Single Replacements in a Nanobody Directed at a Psychrobacter Helix-Turn-Helix Protein

The target was a helix-turn-helix domain-containing protein from Psychrobacter, possibly a single domain of it: MVIEQNDQIEGLNPDGFTTLANVAKLYDVSTSTLRRYWTDGKFPEPILLFSKNYFKNSDLLEFNETVNNEPA

The starting nanobody, numbered sequentially along its chain, was: QVQLQESGGGLVQAGGSLRLSCKASGITFSEVGMTWYRQAPGKERELVALISGGGFTATVDSVKGRFTISRDNVQNTVYLEMNNLKPEDTAVYYCNAFSLPRLAVYWGQGTQVTVSS

In silico complex, binder last:
Amino acid sequence: MVIEQNDQIEGLNPDGFTTLANVAKLYDVSTSTLRRYWTDGKFPEPILLFSKNYFKNSDLLEFNETVNNEPA
Amino acid sequence: QVQLQESGGGLVQAGGSLRLSCKASGITFSEVGMTWYRQAPGKERELVALISGGGFTATVDSVKGRFTISRDNVQNTVYLEMNNLKPEDTAVYYCNAFSLPRLAVYWGQGTQVTVSS
């Protein structure tokens, strides 16, 4: 069965932000799991904007590059 | 053994189309996010499009509306359908699998896409 796509994030523009909910979807984890990861220093920390957690897209892109280049 | 093998690259005229494929083996495919990256000569590798294990997609603005990422979890394959290709899309395209819960990263060897004027 081919998996249907639904574009929920319009792009990882380095100057933009992505909501906590969408980052959790992007990385296949729950929001509580993502919170545990950033609290433990294993994922970028969000910023608070209008009382909601957002992630800087530049931090997400840097994180992806960092984990993709680390030795196993 | 985890293996990712890209295919479908080649030489194409501007305005043309290509479909890239990346077949994965040795992983639980439905549980990993799949990403296409590209690297043009003299430039840093950049993310092009991503599809999560759950089917959630994202693309960079420069290819939005022209490139579509999809996955077939029965065939363990991710696709990048590239339309209206431009010379600026010329690069080696890499398939990547990533699982945040496992902190596991896998790369393919890349496939060359060349778009001539």
């Amino acid at each position: 069965m081919v998996i249907e796509q639904n574009d929920q994030i319009e792009g990882l523009n380095p100057d933009g932000f992505t909501t906590l909910a969408n980052v959790a979807k992007l990385y296949d984890v729950s929001t509580s799991t993502l919170r545990r990861y950033w609290t433990d220093g294993k994922f970028p920390e969000p910023i608070l904007l209008f009382s909601k957690n957002y992630f800087k897209n530049s931090d997400l892109l840097e994180f992806n590059e960092t984990v993709n280049n680390e030795p196993a | 053994q985890v293996q990712l093998q890209e295919s479908g690259g080649g030489l194409v005229q501007a305005g043309g189309s290509l479909r890239l494929s990346c077949k994965a083996s040795g992983i639980t495919f439905s549980e990993v996010g799949m990403t296409w990256y590209r690297q043009a000569p003299g430039k840093e590798r950049e993310l092009v499009a991503l599809i999560s294990g759950g089917g959630f997609t994202a693309t960079v603005d420069s290819v939005k509306g022209r490139f579509t990422i999809s996955r077939d979890n029965v065939q363990n394959t991710v696709y990048l359908e590239m339309n209206n290709l431009k010379p600026e899309d010329t690069a080696v395209y890499y398939c990547n699998a990533f699982s945040l819960p496992r902190l596991a990263v896998y790369w393919g060897q890349g496939t060359q896409v060349t778009v001539s004027s």

All structures and effects on binding were predicted by computer, and none was measured.

1. The first design carried Phe98Tyr in CDR3, where the phenylalanine lay against target Tyr27. Predicted affinity was essentially unchanged, and the starting sequence remained the incumbent, or best design so far. The tyrosine kept that contact and added a hydrogen bond to the backbone of target Leu26, while binder Thr57 and Asp61 gained contacts with target Asp7 and Asn13, respectively. The new hydrogen bonds may only have repaid the cost of displacing water.

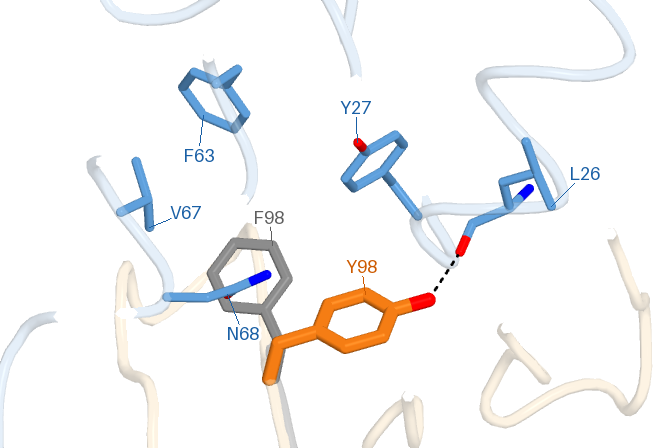
Phe98Tyr near target Leu26, Tyr27 and Phe63, with the old side chain in gray, the new one in orange and target residues in blue. In every panel, a dashed line is a polar contact in that particular model; the description keeps to bonds found in a majority of the models.

2. Gly54Leu added a side chain to a CDR2 residue whose backbone was hydrogen-bonded to target Asp28. The replacement was predicted to be neutral and was not kept. The backbone bond survived, but the leucine found no packing partner. Elsewhere, gains at target Asp7 and Asn13 were perhaps offset by the loss of binder Arg45's salt bridge to target Glu65 and binder Ala58's contact with target Ile9.

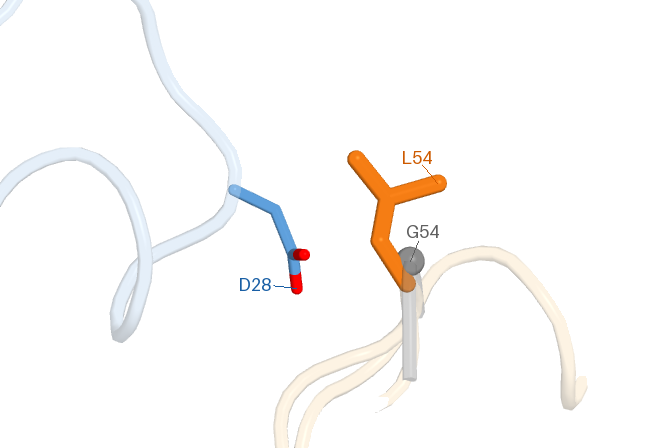
Gly54Leu beside target Asp28.

3. Ser52Thr altered a CDR2 serine that rested on target Leu26. Predicted affinity fell, and the incumbent stood. The variant could not be placed reliably on the target, so its contacts were unknown. Threonine differs from serine by one methyl group, which suggested that this site had little spare room.

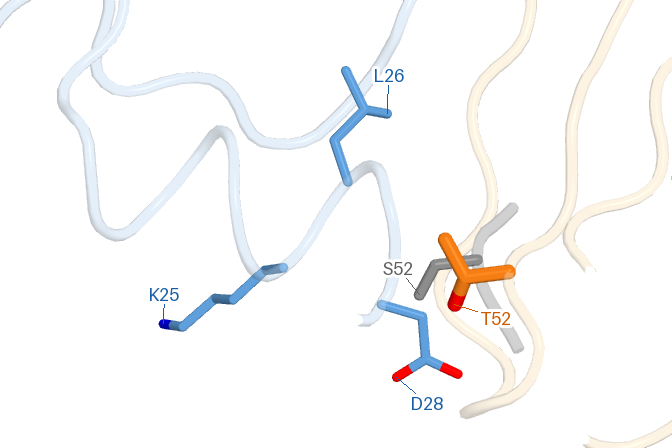
Ser52Thr with target Lys25, Leu26 and Asp28.

4. Ile51Asn changed a CDR2 residue with no consistent target contact. The replacement was predicted to destabilize the complex and was discarded. No dependable binding geometry emerged. This isoleucine usually points into the nanobody's core, so a polar substitute may have weakened the support beneath CDR2.

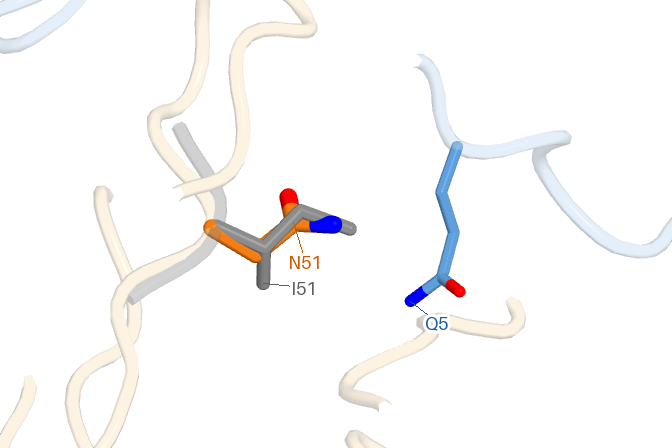
Ile51Asn, overlaid on the earlier design's pose, with target Gln5.

5. Gly53Asn replaced a CDR2 glycine that reached target Asp28 through a backbone hydrogen bond. It was expected to enhance affinity, and this design became the incumbent. The asparagine both hydrogen-bonded to Asp28 and packed against it. The nanobody also shifted, giving up the bonds from its Arg45 to target Glu65 and its Gly54 to target Asp28, along with its Pro101 contact with target Val29. An amide is a natural donor to a carboxylate and plausibly drove the gain, although the shift complicated that reading.

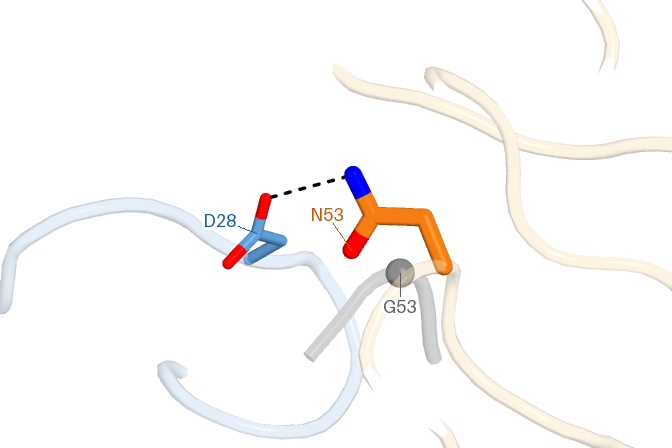
Gly53Asn next to target Asp28.

6. Gly54Ile was made on the Asn53 background, in which the CDR2 glycine only grazed target Gln5. The result was a large predicted loss, and glycine was retained. The modelled binding mode was uncertain. Since leucine had been tolerated here, bulk alone was an unlikely cause. Isoleucine branches next to the backbone and may have strained the turn, or the neighboring Asn53 may have made the position less forgiving.

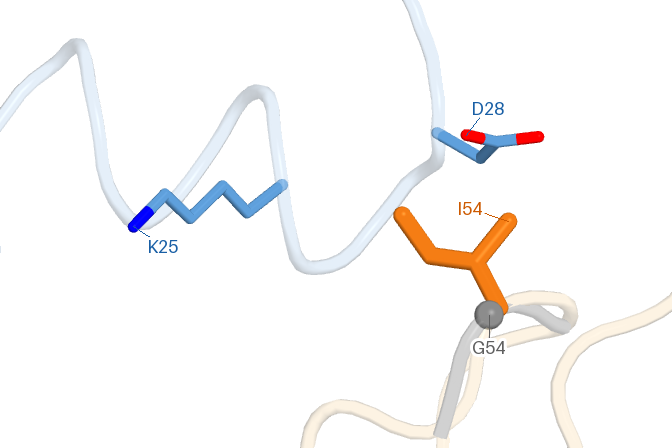
Gly54Ile, superimposed on the earlier design's pose, near target Lys25 and Asp28.

7. Leu100Trp enlarged a CDR3 side chain nestled among target Tyr27, Val29, Tyr37, Phe43 and Phe63. Predicted affinity dropped, leaving the incumbent in place. The complex could no longer be modelled with confidence. Leucine apparently fitted this hydrophobic, largely aromatic pocket already, and a rigid indole was probably too big for it.

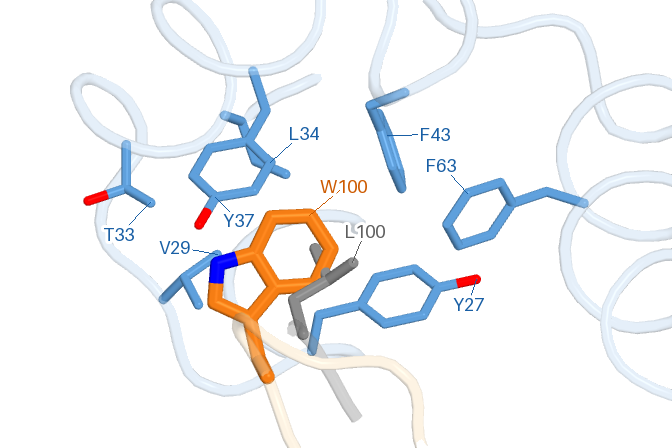
Leu100Trp among target Tyr27, Val29, Tyr37, Phe43 and Phe63.

8. Phe56Tyr added a hydroxyl to the CDR2 ring that contacted target Asp7, Gln8, Ile9, Asn22, Lys25 and Leu26. This design was expected to reduce affinity and was set aside. Its position on the target was poorly defined. With the ring so closely surrounded, a polar tip may have lacked either space or a hydrogen-bonding partner.

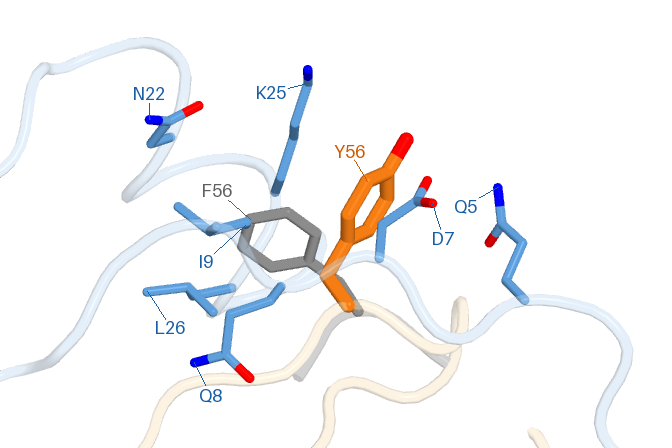
Phe56Tyr with target Asp7, Gln8, Ile9, Asn22, Lys25 and Leu26.

9. Val105Tyr changed a CDR3 valine that, in the incumbent, just brushed target Glu70. A predicted loss followed, and the valine stayed. No trustworthy arrangement of the two chains was obtained. The valine's slight contact did not explain the result, although a large ring may have crowded the edge of the interface.

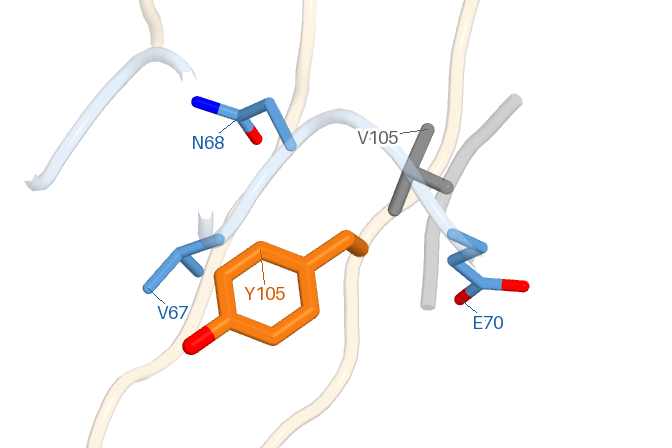
Val105Tyr near target Val67, Asn68 and Glu70.

10. Phe56Arg put a charged side chain in place of the CDR2 ring lying between target residues 7 to 9 and Asn22, Lys25 and Leu26. Predicted affinity fell sharply, and the replacement was rejected. The variant had no well-defined docking position. Arginine presumably sacrificed nonpolar packing on Ile9 and Leu26 while bringing positive charge near Lys25. Together with the milder effect of tyrosine, this suggested a site that preferred a plain hydrophobic ring.

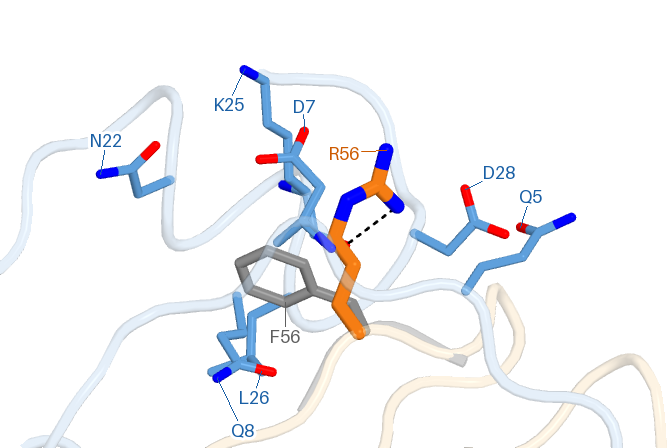
Phe56Arg with target Asp7, Gln8, Asn22, Lys25 and Leu26.

11. Ser99Asp introduced a negative charge in CDR3, where the serine made only glancing contact with target Tyr27. It was predicted to destabilize the complex greatly, so the incumbent was unchanged. The interface could not be resolved, and so small a contact offered little explanation. A carboxylate may have disturbed the loop between binder Phe98 and Leu100, or been repelled by the acidic target.

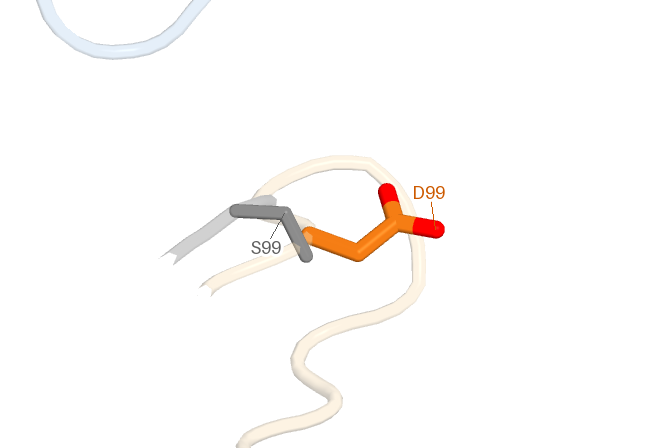
Ser99Asp, with no target residue close enough to be drawn.

12. Asn53Leu exchanged the CDR2 amide that bonded to and lay against target Asp28 for a hydrocarbon of similar size. The design brought a predicted loss and was not adopted. Its placement was too uncertain to assign contacts. A leucine side chain cannot donate a hydrogen bond, so the result implied that Asp28 favored a polar neighbor over mere bulk.

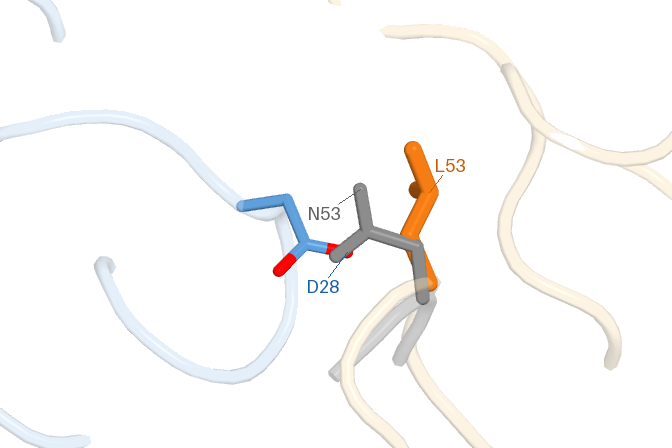
Asn53Leu beside target Asp28.

13. Thr57Pro replaced a CDR2 threonine that formed backbone-to-backbone hydrogen bonds with target Asp7 and Ile9, and a further hydrogen bond with Gln8. Predicted affinity rose markedly, and the design became the incumbent, carrying Asn53 and Pro57. The proline itself only skimmed target Leu26. Binder Phe56, Ala58 and Lys64 lost, respectively, their contacts with target Asp7 and Leu12 and the salt bridge to Glu10. In the nanobody framework, however, Tyr37 settled against target Asn64 and Val67, and Leu47 gained a backbone hydrogen bond to target Glu65. Proline has no backbone NH and restricts the chain, so it may have stiffened CDR2 and favored a seating closer to the target's C-terminal helix. The benefit thus appeared to be indirect.

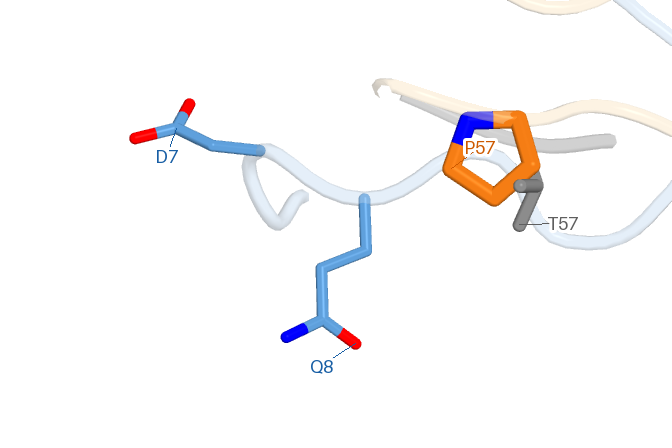
Thr57Pro near target Asp7 and Gln8.

14. Thr59Val swapped a hydroxyl for a methyl at a CDR2 residue whose backbone paired with that of target Leu12. Predicted affinity declined, and threonine was kept. The backbone bond persisted, but binder Tyr37 lost contact with target Asn64. Because the two side chains are nearly the same shape, the hydroxyl's polarity probably mattered, although these contact changes did not show how.

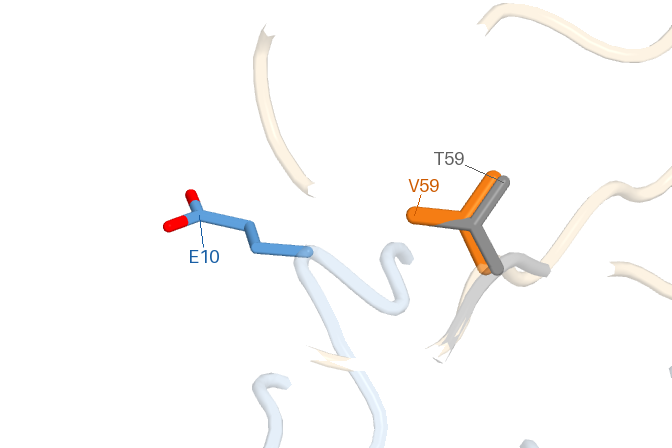
Thr59Val beside target Glu10.

15. Asn53Ser shortened the CDR2 residue facing target Asp28, which the asparagine now engaged through packing and a backbone hydrogen bond. The replacement was predicted to stabilize the complex, and the design with Ser53 and Pro57 took over as incumbent. Serine kept the backbone bond and added a side-chain bond to Asp28. Binder Phe56 regained target Asp7, while binder Tyr37 left target Asn64. A short hydroxyl probably let side chain and backbone engage the carboxylate together, consistent with asparagine having outperformed both glycine and leucine.

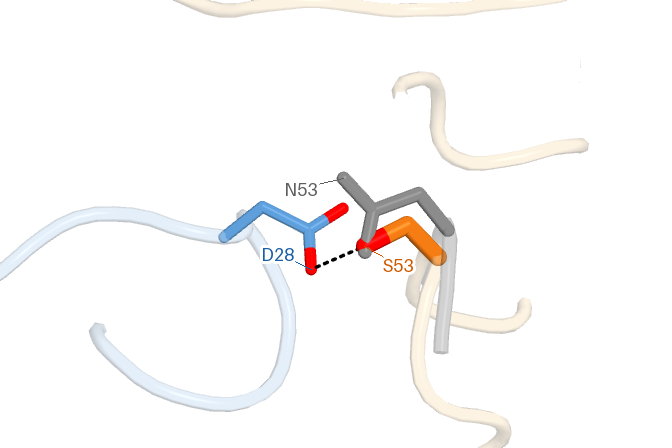
Asn53Ser next to target Asp28.

16. Phe56Arg was tested on the Ser53 and Pro57 background, where the ring again touched target Asp7, Gln8, Ile9, Asn22, Lys25 and Leu26. It was expected to reduce affinity severely and was not carried forward. No credible bound structure resulted. A large predicted loss on both backgrounds suggested that the need for nonpolar packing had outlasted the changes around it.

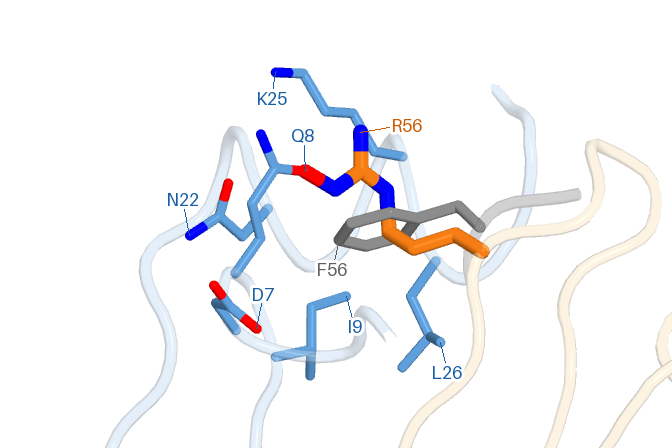
Phe56Arg among target Asp7, Gln8, Ile9, Asn22, Lys25 and Leu26.

17. Ala104His enlarged a CDR3 residue that lay at the margin of target Val67. Predicted affinity fell, and the incumbent was retained. The histidine packed against target Val67 and Asn68, but binder Tyr37 lost its own contact with Val67. The imidazole may therefore have displaced a more useful framework interaction.

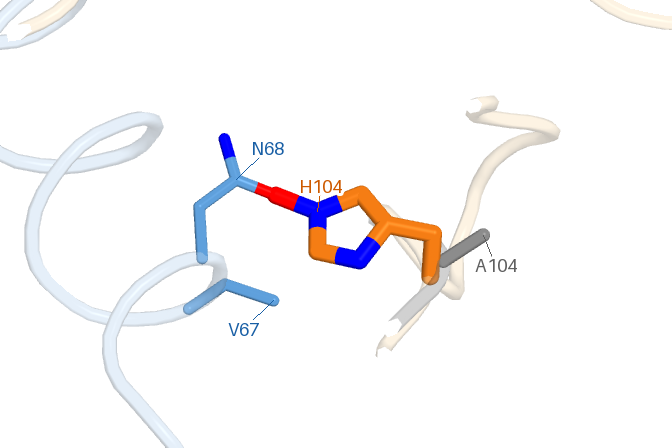
Ala104His with target Val67 and Asn68.

The best design overall was design 15, which differed from the start by Gly53Ser and Thr57Pro: QVQLQESGGGLVQAGGSLRLSCKASGITFSEVGMTWYRQAPGKERELVALISSGGFPATVDSVKGRFTISRDNVQNTVYLEMNNLKPEDTAVYYCNAFSLPRLAVYWGQGTQVTVSS

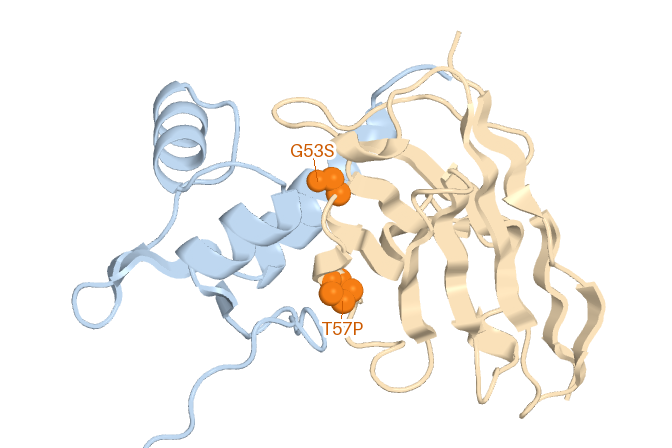
The final complex, with the target in pale blue, the binder in pale orange and the side chains that differ from the start as orange spheres.

This design showed a large predicted gain over the starting nanobody, although its modelled interface carried only moderate confidence. In CDR2, the predictions favored phenylalanine at 56, packed among target residues 7 to 9, Asn22, Lys25 and Leu26, and a small hydrogen-bond donor at 53, preferably serine, facing target Asp28. They also favored serine at 52 against target Leu26, proline at 57, and threonine at 59, which bonded to the backbone of target Glu10 and Leu12.

In CDR3, the preferred anchor was a medium-sized hydrophobic side chain, Leu100, in the pocket formed by target Tyr27, Val29, Tyr37, Phe43 and Phe63. An aromatic residue at 98, either phenylalanine or tyrosine, suited target Tyr27. Binder Tyr37, Glu44, Arg45, Leu47, Leu103 and Trp107 completed the interface along the target helix from Phe63 to Asn68.

The predictions disfavored hydroxyl or positive charge at binder position 56, leucine at 53, valine at 59, asparagine at 51 and aspartate at 99. They also weighed against branching next to the backbone at 52 and 54, and against larger rings at 100, 104 and 105. Overall, they favored preserving the two hydrophobic anchors and adjusting CDR2 with compact residues.